Designing a minibinder against a DegP-like protease domain

The most distinctive residue at this site is a phenylalanine on one of the target's strands, flanked by a methionine and an isoleucine, with prolines and arginines nearby. The target is a putative periplasmic DegP-like serine endoprotease from Oceanospirillaceae, possibly just one domain of it, and the binder is a helical miniprotein of 88 residues. None of these binders has been made or assayed, so all structures and outcomes are computed.

Target sequence: MTSGVVISQVNDGPGASAGLMVGDIITMLNGQRIETIEQFNQVVAGLPKGRSVPLRIVRRGNPMFIPLKL

Starting binder: MREEIKKLIEKAEKDREYVKERVGDNPDIQLLLKLVEFLLKVLKEEYNGEASQSKEDFIEFVKVQLEAIRKQAEKLKKKGIDLPLLVV

In silico complex, binder last:
Amino acid sequence: MTSGVVISQVNDGPGASAGLMVGDIITMLNGQRIETIEQFNQVVAGLPKGRSVPLRIVRRGNPMFIPLKL
Amino acid sequence: MREEIKKLIEKAEKDREYVKERVGDNPDIQLLLKLVEFLLKVLKEEYNGEASQSKEDFIEFVKVQLEAIRKQAEKLKKKGIDLPLLVV
Repeated sequence: MTSGVVISQVNDGPGASAGLMVGDIITMLNGQRIETIEQFNQVVAGLPKGRSVPLRIVRRGNPMFIPLKL
Repeated sequence: MREEIKKLIEKAEKDREYVKERVGDNPDIQLLLKLVEFLLKVLKEEYNGEASQSKEDFIEFVKVQLEAIRKQAEKLKKKGIDLPLLVV
């Protein structure tokens, strides 16, 4: 079972630009494990703007990294 | 170790060009290209001493990314689109 934050909708913004899709599970951001939306938001708040960081997702059971740029 | 990264960079550069020439408007090929491009970017950062992540995180990134590339290429092959890549 994959633990993480499940994407239920993708609004315009960095997530959409990164190619996130409904059903993706966010498991790690910039080397930090993500288990809750609160953890995700806290990590995002500490990220530099304009630099792509690795966002680890599981899509249909397949882990991958995509770049997230704020 | 650096020689292995350099060889992987060379393969990823060729794969990026190969996929880029064939991507068109196909979303599954677009994802494949994105995965290869991100692999290449991170490999170059590590090779050039510009990486911001630990060696452990780098090793995990490469393992995950190569498997993701392999699986995406296999998904495309099952759909009749055969894109053999050097990195996998």

From the binder's second helix, Leu31 and Leu35 rest on the target's Met64, Phe38 lies against its Pro54, Phe65, Ile66 and Pro67, and Lys34 hydrogen bonds to its Ala18 backbone. From the third helix, Phe61, Val64, Gln65 and Ala68 cover the target's stretch from Pro63 to Phe65, and Gln65 also bonds to the backbone there. Mutations always refer to the binder, and each variant is compared with the baseline, meaning the best design so far.

Lys34Glu + Leu35Val + Ala68Ser ranks far worse than the start. No reliable complex is predicted, so only the old contacts can guide us. Glutamate cannot donate lysine's hydrogen bond to the target's Ala18 backbone, while the shorter valine and polar serine probably cover the target's Met64 less well.

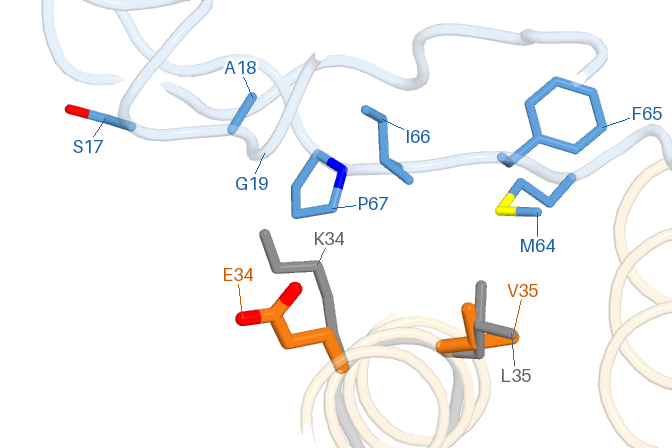
Lys34Glu and Leu35Val near the target's Ala18, Met64 and Pro67, with old side chains gray, new ones orange and target residues blue. Only one of the repeated predictions is pictured each time, with dashes for its possible hydrogen bonds; only those that persist from model to model count as bonds in the text.

Lys34Arg + Phe38Ile + Glu60Ile is also computed to be very unfavorable, with no dependable binding mode. Arginine keeps the charge but changes the hydrogen-bonding geometry, and isoleucine, branched close to the backbone, may fit poorly where the ring met the target's Pro54 and Phe65. Binder Glu60 only grazed the target.

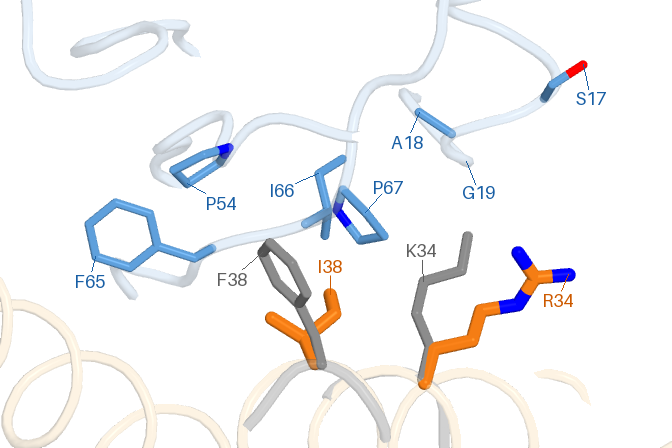
Phe38Ile and Lys34Arg, overlaid on the baseline, near the target's Ala18, Pro54 and Phe65.

Phe38Trp + Phe61Leu + Gln65Ala ranks far worse, and its placement is uncertain. All three original residues touched the target's Phe65. Tryptophan may crowd that spot, leucine offers less surface, and alanine has no amide to bond to the strand, but these effects cannot be separated.

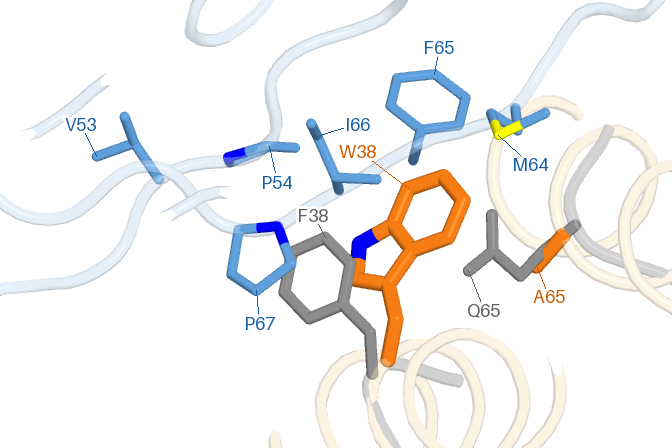
Phe38Trp and Gln65Ala, overlaid on the baseline, beside the target's Pro54, Met64 and Phe65.

Phe61His alone ranks worse. Histidine still sits against the target's Phe65, so the contact survives. Its smaller, more polar ring is probably a poorer partner for that hydrophobic side chain, and costs more to take out of water.

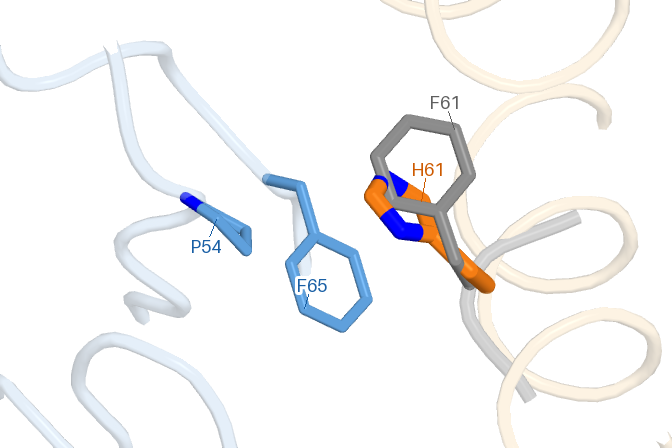
Phe61His beside the target's Pro54 and Phe65.

Leu31Lys + Phe38Arg + Gln65Asp comes out far worse, without a trustworthy complex. It puts charges where the binder covered the target's Met64, Phe65 and prolines, and burying charge on such a surface is usually costly. Aspartate is also shorter than glutamine and lacks its hydrogen bond donor.

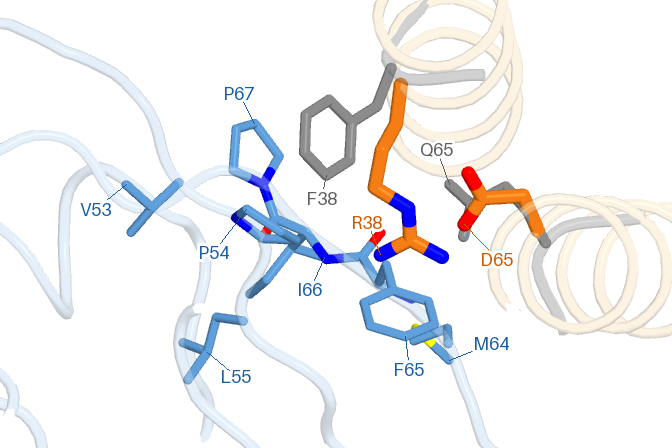
Phe38Arg and Gln65Asp, overlaid on the baseline, near the target's Pro54, Met64 and Phe65.

Leu31Lys + Phe38Met + Ser52Asn is computed to be strongly unfavorable, and again the binder cannot be placed reliably. Methionine preserves the hydrophobic character of position 38, and binder Ser52 merely brushed the target's Arg51. Lysine replacing a leucine on the target's Met64 is a reasonable suspect, though it is never tried alone.

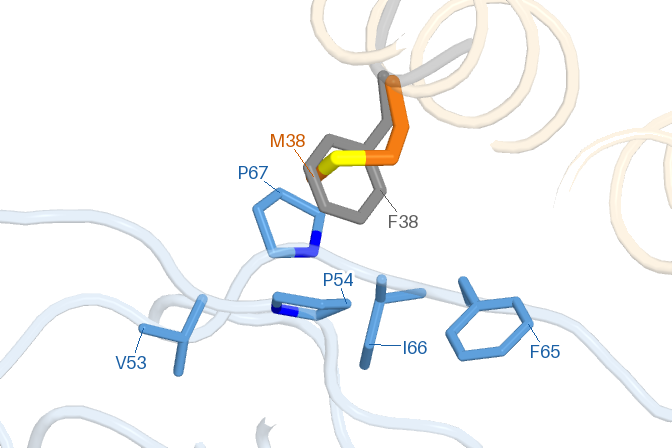
Phe38Met, overlaid on the baseline, near the target's Pro54, Phe65, Ile66 and Pro67.

Asp57Val ranks better and becomes the baseline. The aspartate, on the third helix, hardly reached the target's Gly31, whereas valine settles against it. Glycine leaves the backbone exposed, which plausibly suits a compact nonpolar group better than a carboxylate. Binder Gln53 also gains a hydrogen bond to the target's Asn30, and binder Glu60 forms salt bridges with the target's Arg33 and Arg56.

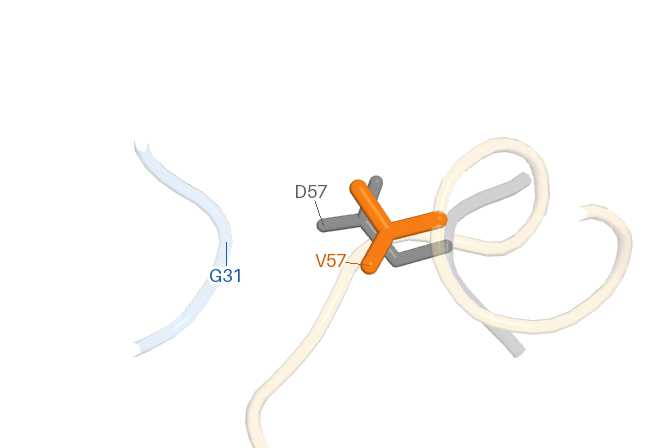
Asp57Val next to the target's Gly31.

Val57Asp + Lys63Arg + Leu86Glu ranks worse, so the valine stays. With aspartate back, the contact with the target's Gly31 fades, and the new bonds from binder Gln53 and Glu60 disappear. Positions 63 and 86 have no lasting target contact before or after, so the reversal is the likeliest cause.

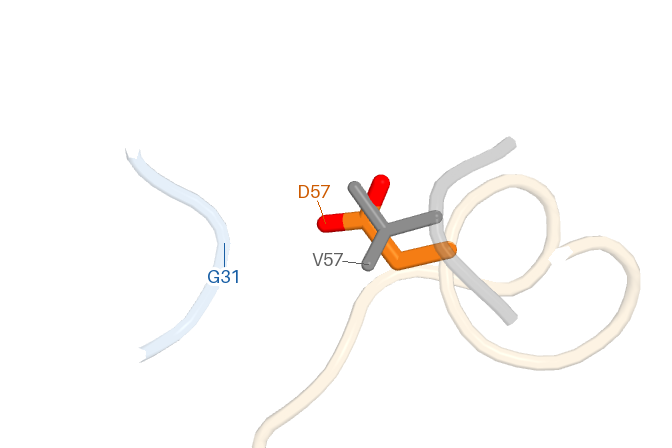
Val57Asp next to the target's Gly31.

Phe38Leu + Leu39Met + Ser52Thr is computed to be favorable, and all three mutations are carried forward. Leucine reaches the same target residues as the ring did, Pro54 and Phe65 through Pro67, while positions 39 and 52 make no persistent contact. Binder Lys34 shifts its backbone bond from the target's Ala18 to Ser17, binder Lys41 bonds to the target's Ser52 backbone, and binder Gln53 now uses the backbone of the target's Asn30. The salt bridge to the target's Arg33 is lost. A smaller side chain may let the helix seat differently, but leucine's share of the gain is unknown.

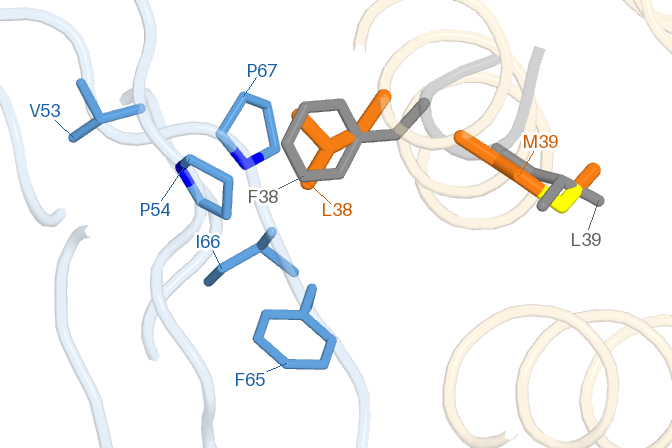
Phe38Leu and Leu39Met near the target's Pro54, Phe65, Ile66 and Pro67.

Lys34Phe + Gln53Glu + Phe61Leu ranks far worse and yields no credible pose. The first two mutations remove side-chain donors from residues that bonded to the target's Ser17 and Asn30 backbones. The third takes an aromatic ring away from the target's Phe65.

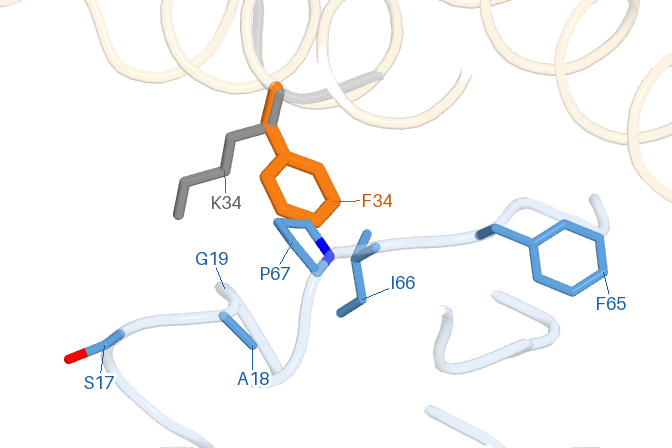
Lys34Phe, overlaid on the baseline, near the target's Ser17, Ala18 and Pro67.

Glu13Lys + Lys41Glu + Gln53Leu ranks better, giving a new baseline. Binder Lys41 bonded to the target's Ser52 but sat close to its positively charged Arg51. Glutamate gives up that bond and removes the like-charge pairing. In the binder's loop, Leu53 trades a hydrogen bond for nonpolar contact with the target's Pro54, and the bridge from binder Glu60 to the target's Arg56 is in place. Position 13 stays clear of the target. Less repulsion and more packing could both contribute.

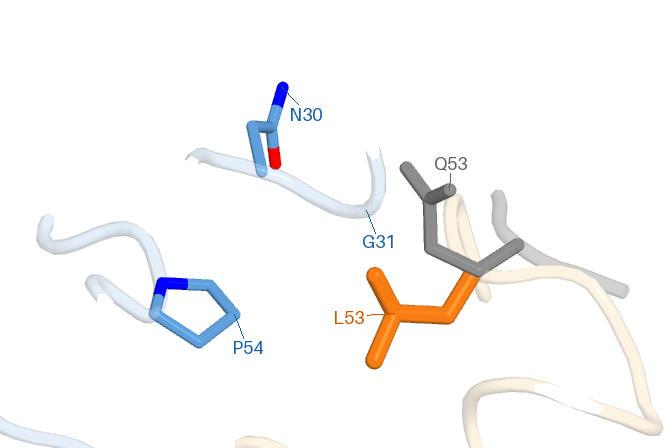
Gln53Leu near the target's Asn30, Gly31 and Pro54.

Lys34Thr + Leu38Met + Leu53Met is computed to be unfavorable. Threonine keeps contact with the target's Pro67 but loses Ser17 and Ala18, presumably for lack of reach. Binder Met38 retains leucine's partners, whereas Met53 scarcely meets the target's Pro54. Binder Leu31 and Phe61 also slip off the target's Met64 and Pro54, respectively, suggesting a looser fit overall.

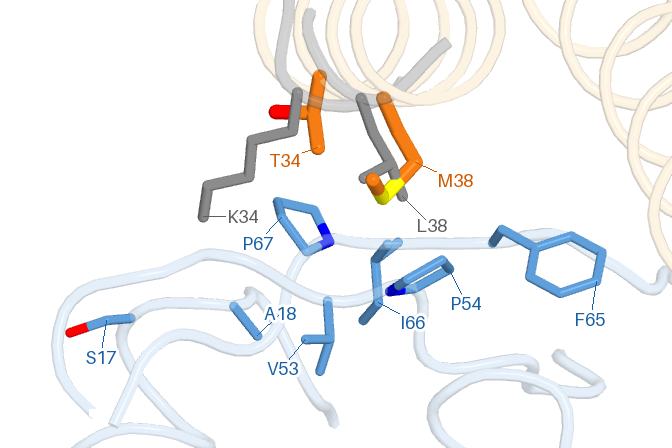
Leu38Met and Lys34Thr near the target's Ser17, Ala18, Pro54 and Phe65.

Glu60Asn by itself ranks far worse. The shorter, neutral asparagine cannot form the salt bridge and hardly touches the target's Arg56, and binder Leu31 loses the target's Met64 as well. Such a large drop from one mutation suggests that this charge pair helps hold the whole binder in position.

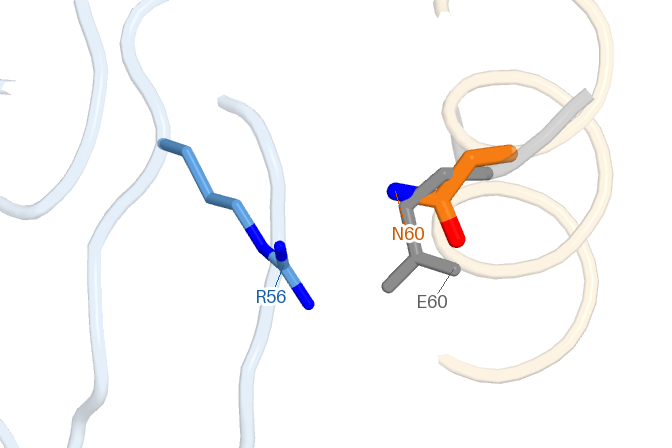
Glu60Asn beside the target's Arg56.

Leu38Ala ranks worse. Of leucine's partners on the target, alanine keeps only Ile66, and binder Leu53 and Phe61 both leave the target's Pro54. Binder Val42 picks up that proline and Val57 meets the target's Met28, but this evidently does not compensate. Position 38 seems to need enough bulk to fill the space.

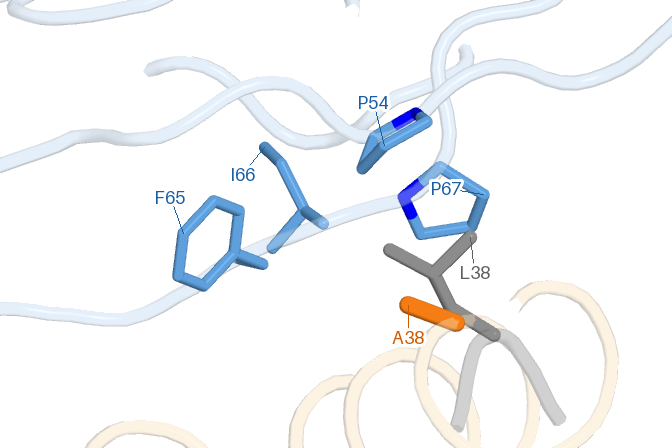
Leu38Ala near the target's Pro54, Phe65, Ile66 and Pro67.

Glu41Ile ranks about the same, and the baseline keeps its glutamate. Either side chain only skims the target's Ser52. A negative charge therefore looks unnecessary here, so if this position helped earlier, it was probably through removing the lysine.

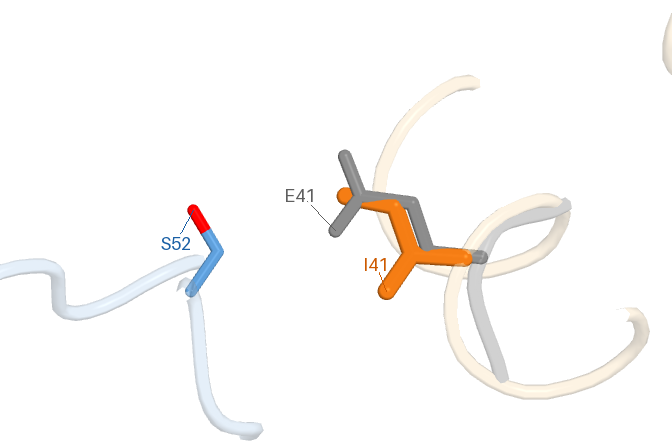
Glu41Ile beside the target's Ser52.

Leu38Glu + Glu45Tyr + Leu53Val is computed to be highly unfavorable, leaving no well-defined complex. It introduces a carboxylate into the hydrophobic center, removes the salt bridge between binder Glu45 and the target's Arg51, and shortens a side chain that rested on the target's Pro54. Any of these could contribute.

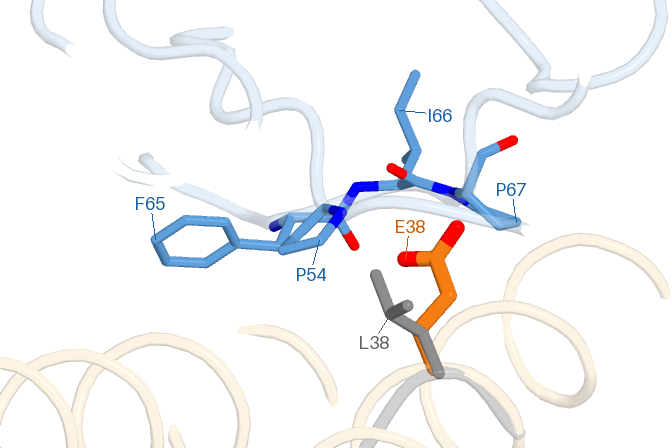
Leu38Glu, overlaid on the baseline, near the target's Pro54, Phe65, Ile66 and Pro67.

Lys34Gln + Leu35Met + Leu38Phe ranks worse. Glutamine, like threonine before it, touches the target's Pro67 but misses Ser17 and Ala18. Binder Met35 and Phe38 keep their predecessors' partners. Although binder Val57 regains the target's Gly31, binder Leu31 and Gln65 lose their packing on the target's Met64 and Phe65. This fits a preference for Lys34 and Leu38 without isolating either.

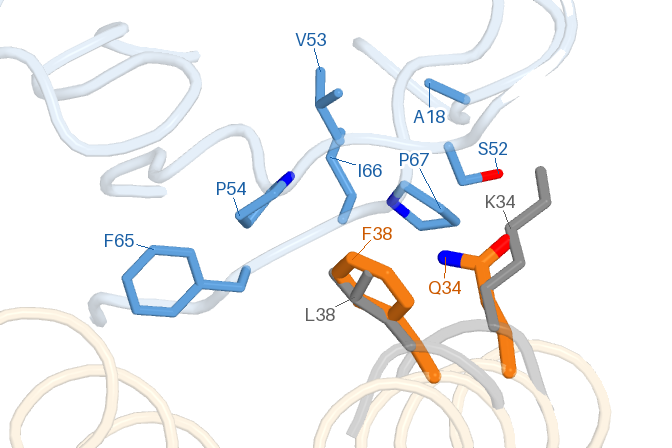
Leu38Phe and Lys34Gln near the target's Ala18, Pro54, Phe65 and Pro67.

Leu53Phe + Gln65Asn + Ala68Leu ranks far worse, with no convincing docked position. The larger side chains may crowd the target's Pro54 and Met64, and asparagine may be too short to reach the target's Phe65 backbone as glutamine did.

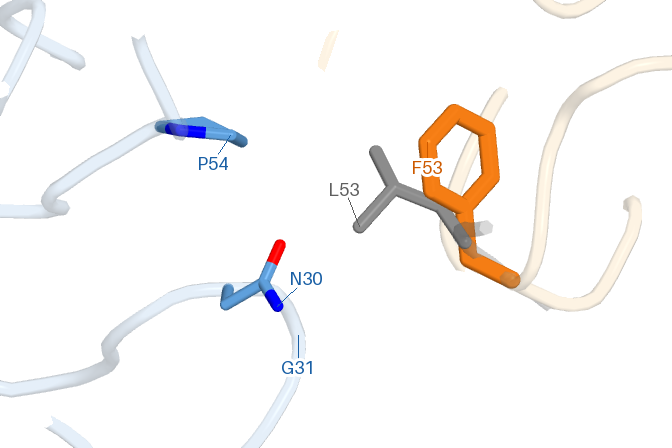
Leu53Phe, overlaid on the baseline, near the target's Asn30, Gly31 and Pro54.

The best design overall carries Glu13Lys + Phe38Leu + Leu39Met + Lys41Glu + Ser52Thr + Gln53Leu + Asp57Val. It ranks far better than the start, and its interface is predicted with confidence.

Final binder: MREEIKKLIEKAKKDREYVKERVGDNPDIQLLLKLVELMLEVLKEEYNGEATLSKEVFIEFVKVQLEAIRKQAEKLKKKGIDLPLLVV

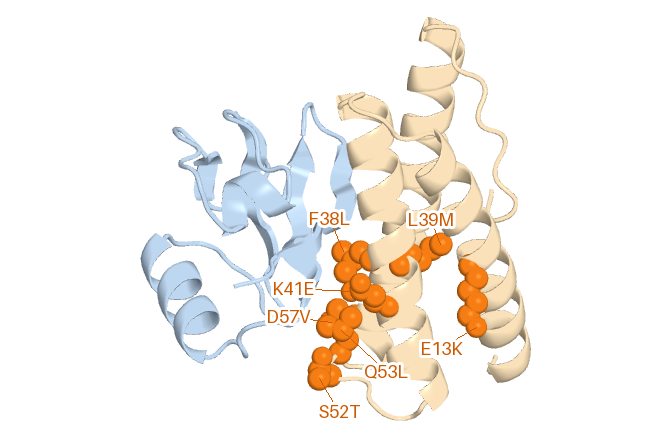
The final complex, with the target pale blue, the binder pale orange and side chains that differ from the start as orange spheres.

For this target, the predictions favor a closely fitted hydrophobic center. The target's Pro54 and Phe65 through Pro67 are best served by leucine at binder positions 38 and 53 and phenylalanine at 61. The target's Met64 is covered by binder Leu31, Leu35, Val64 and Ala68. Single mutations support bulk at 38 and a nonpolar ring at 61, while the other preferences are less certain. Valine is favored over aspartate at 57, although its contact with the target's Gly31 is not steady in the final model.

Around that center, the predictions favor long polar side chains. The clearest case is binder Glu60 pairing with the target's Arg56. The best design also has Glu45 facing the target's Arg51, Lys34 and Gln65 bonding to the target's Ser17 and Phe65 backbones, and Lys71 bonding to the target's Asn62. The changes to avoid are putting charge or polarity into the center, cutting position 38 down to alanine, and shortening the polar anchors. A positive charge beside the target's arginines is probably unhelpful too, though binder Lys75 remains near the target's Arg60 and no variant tests it.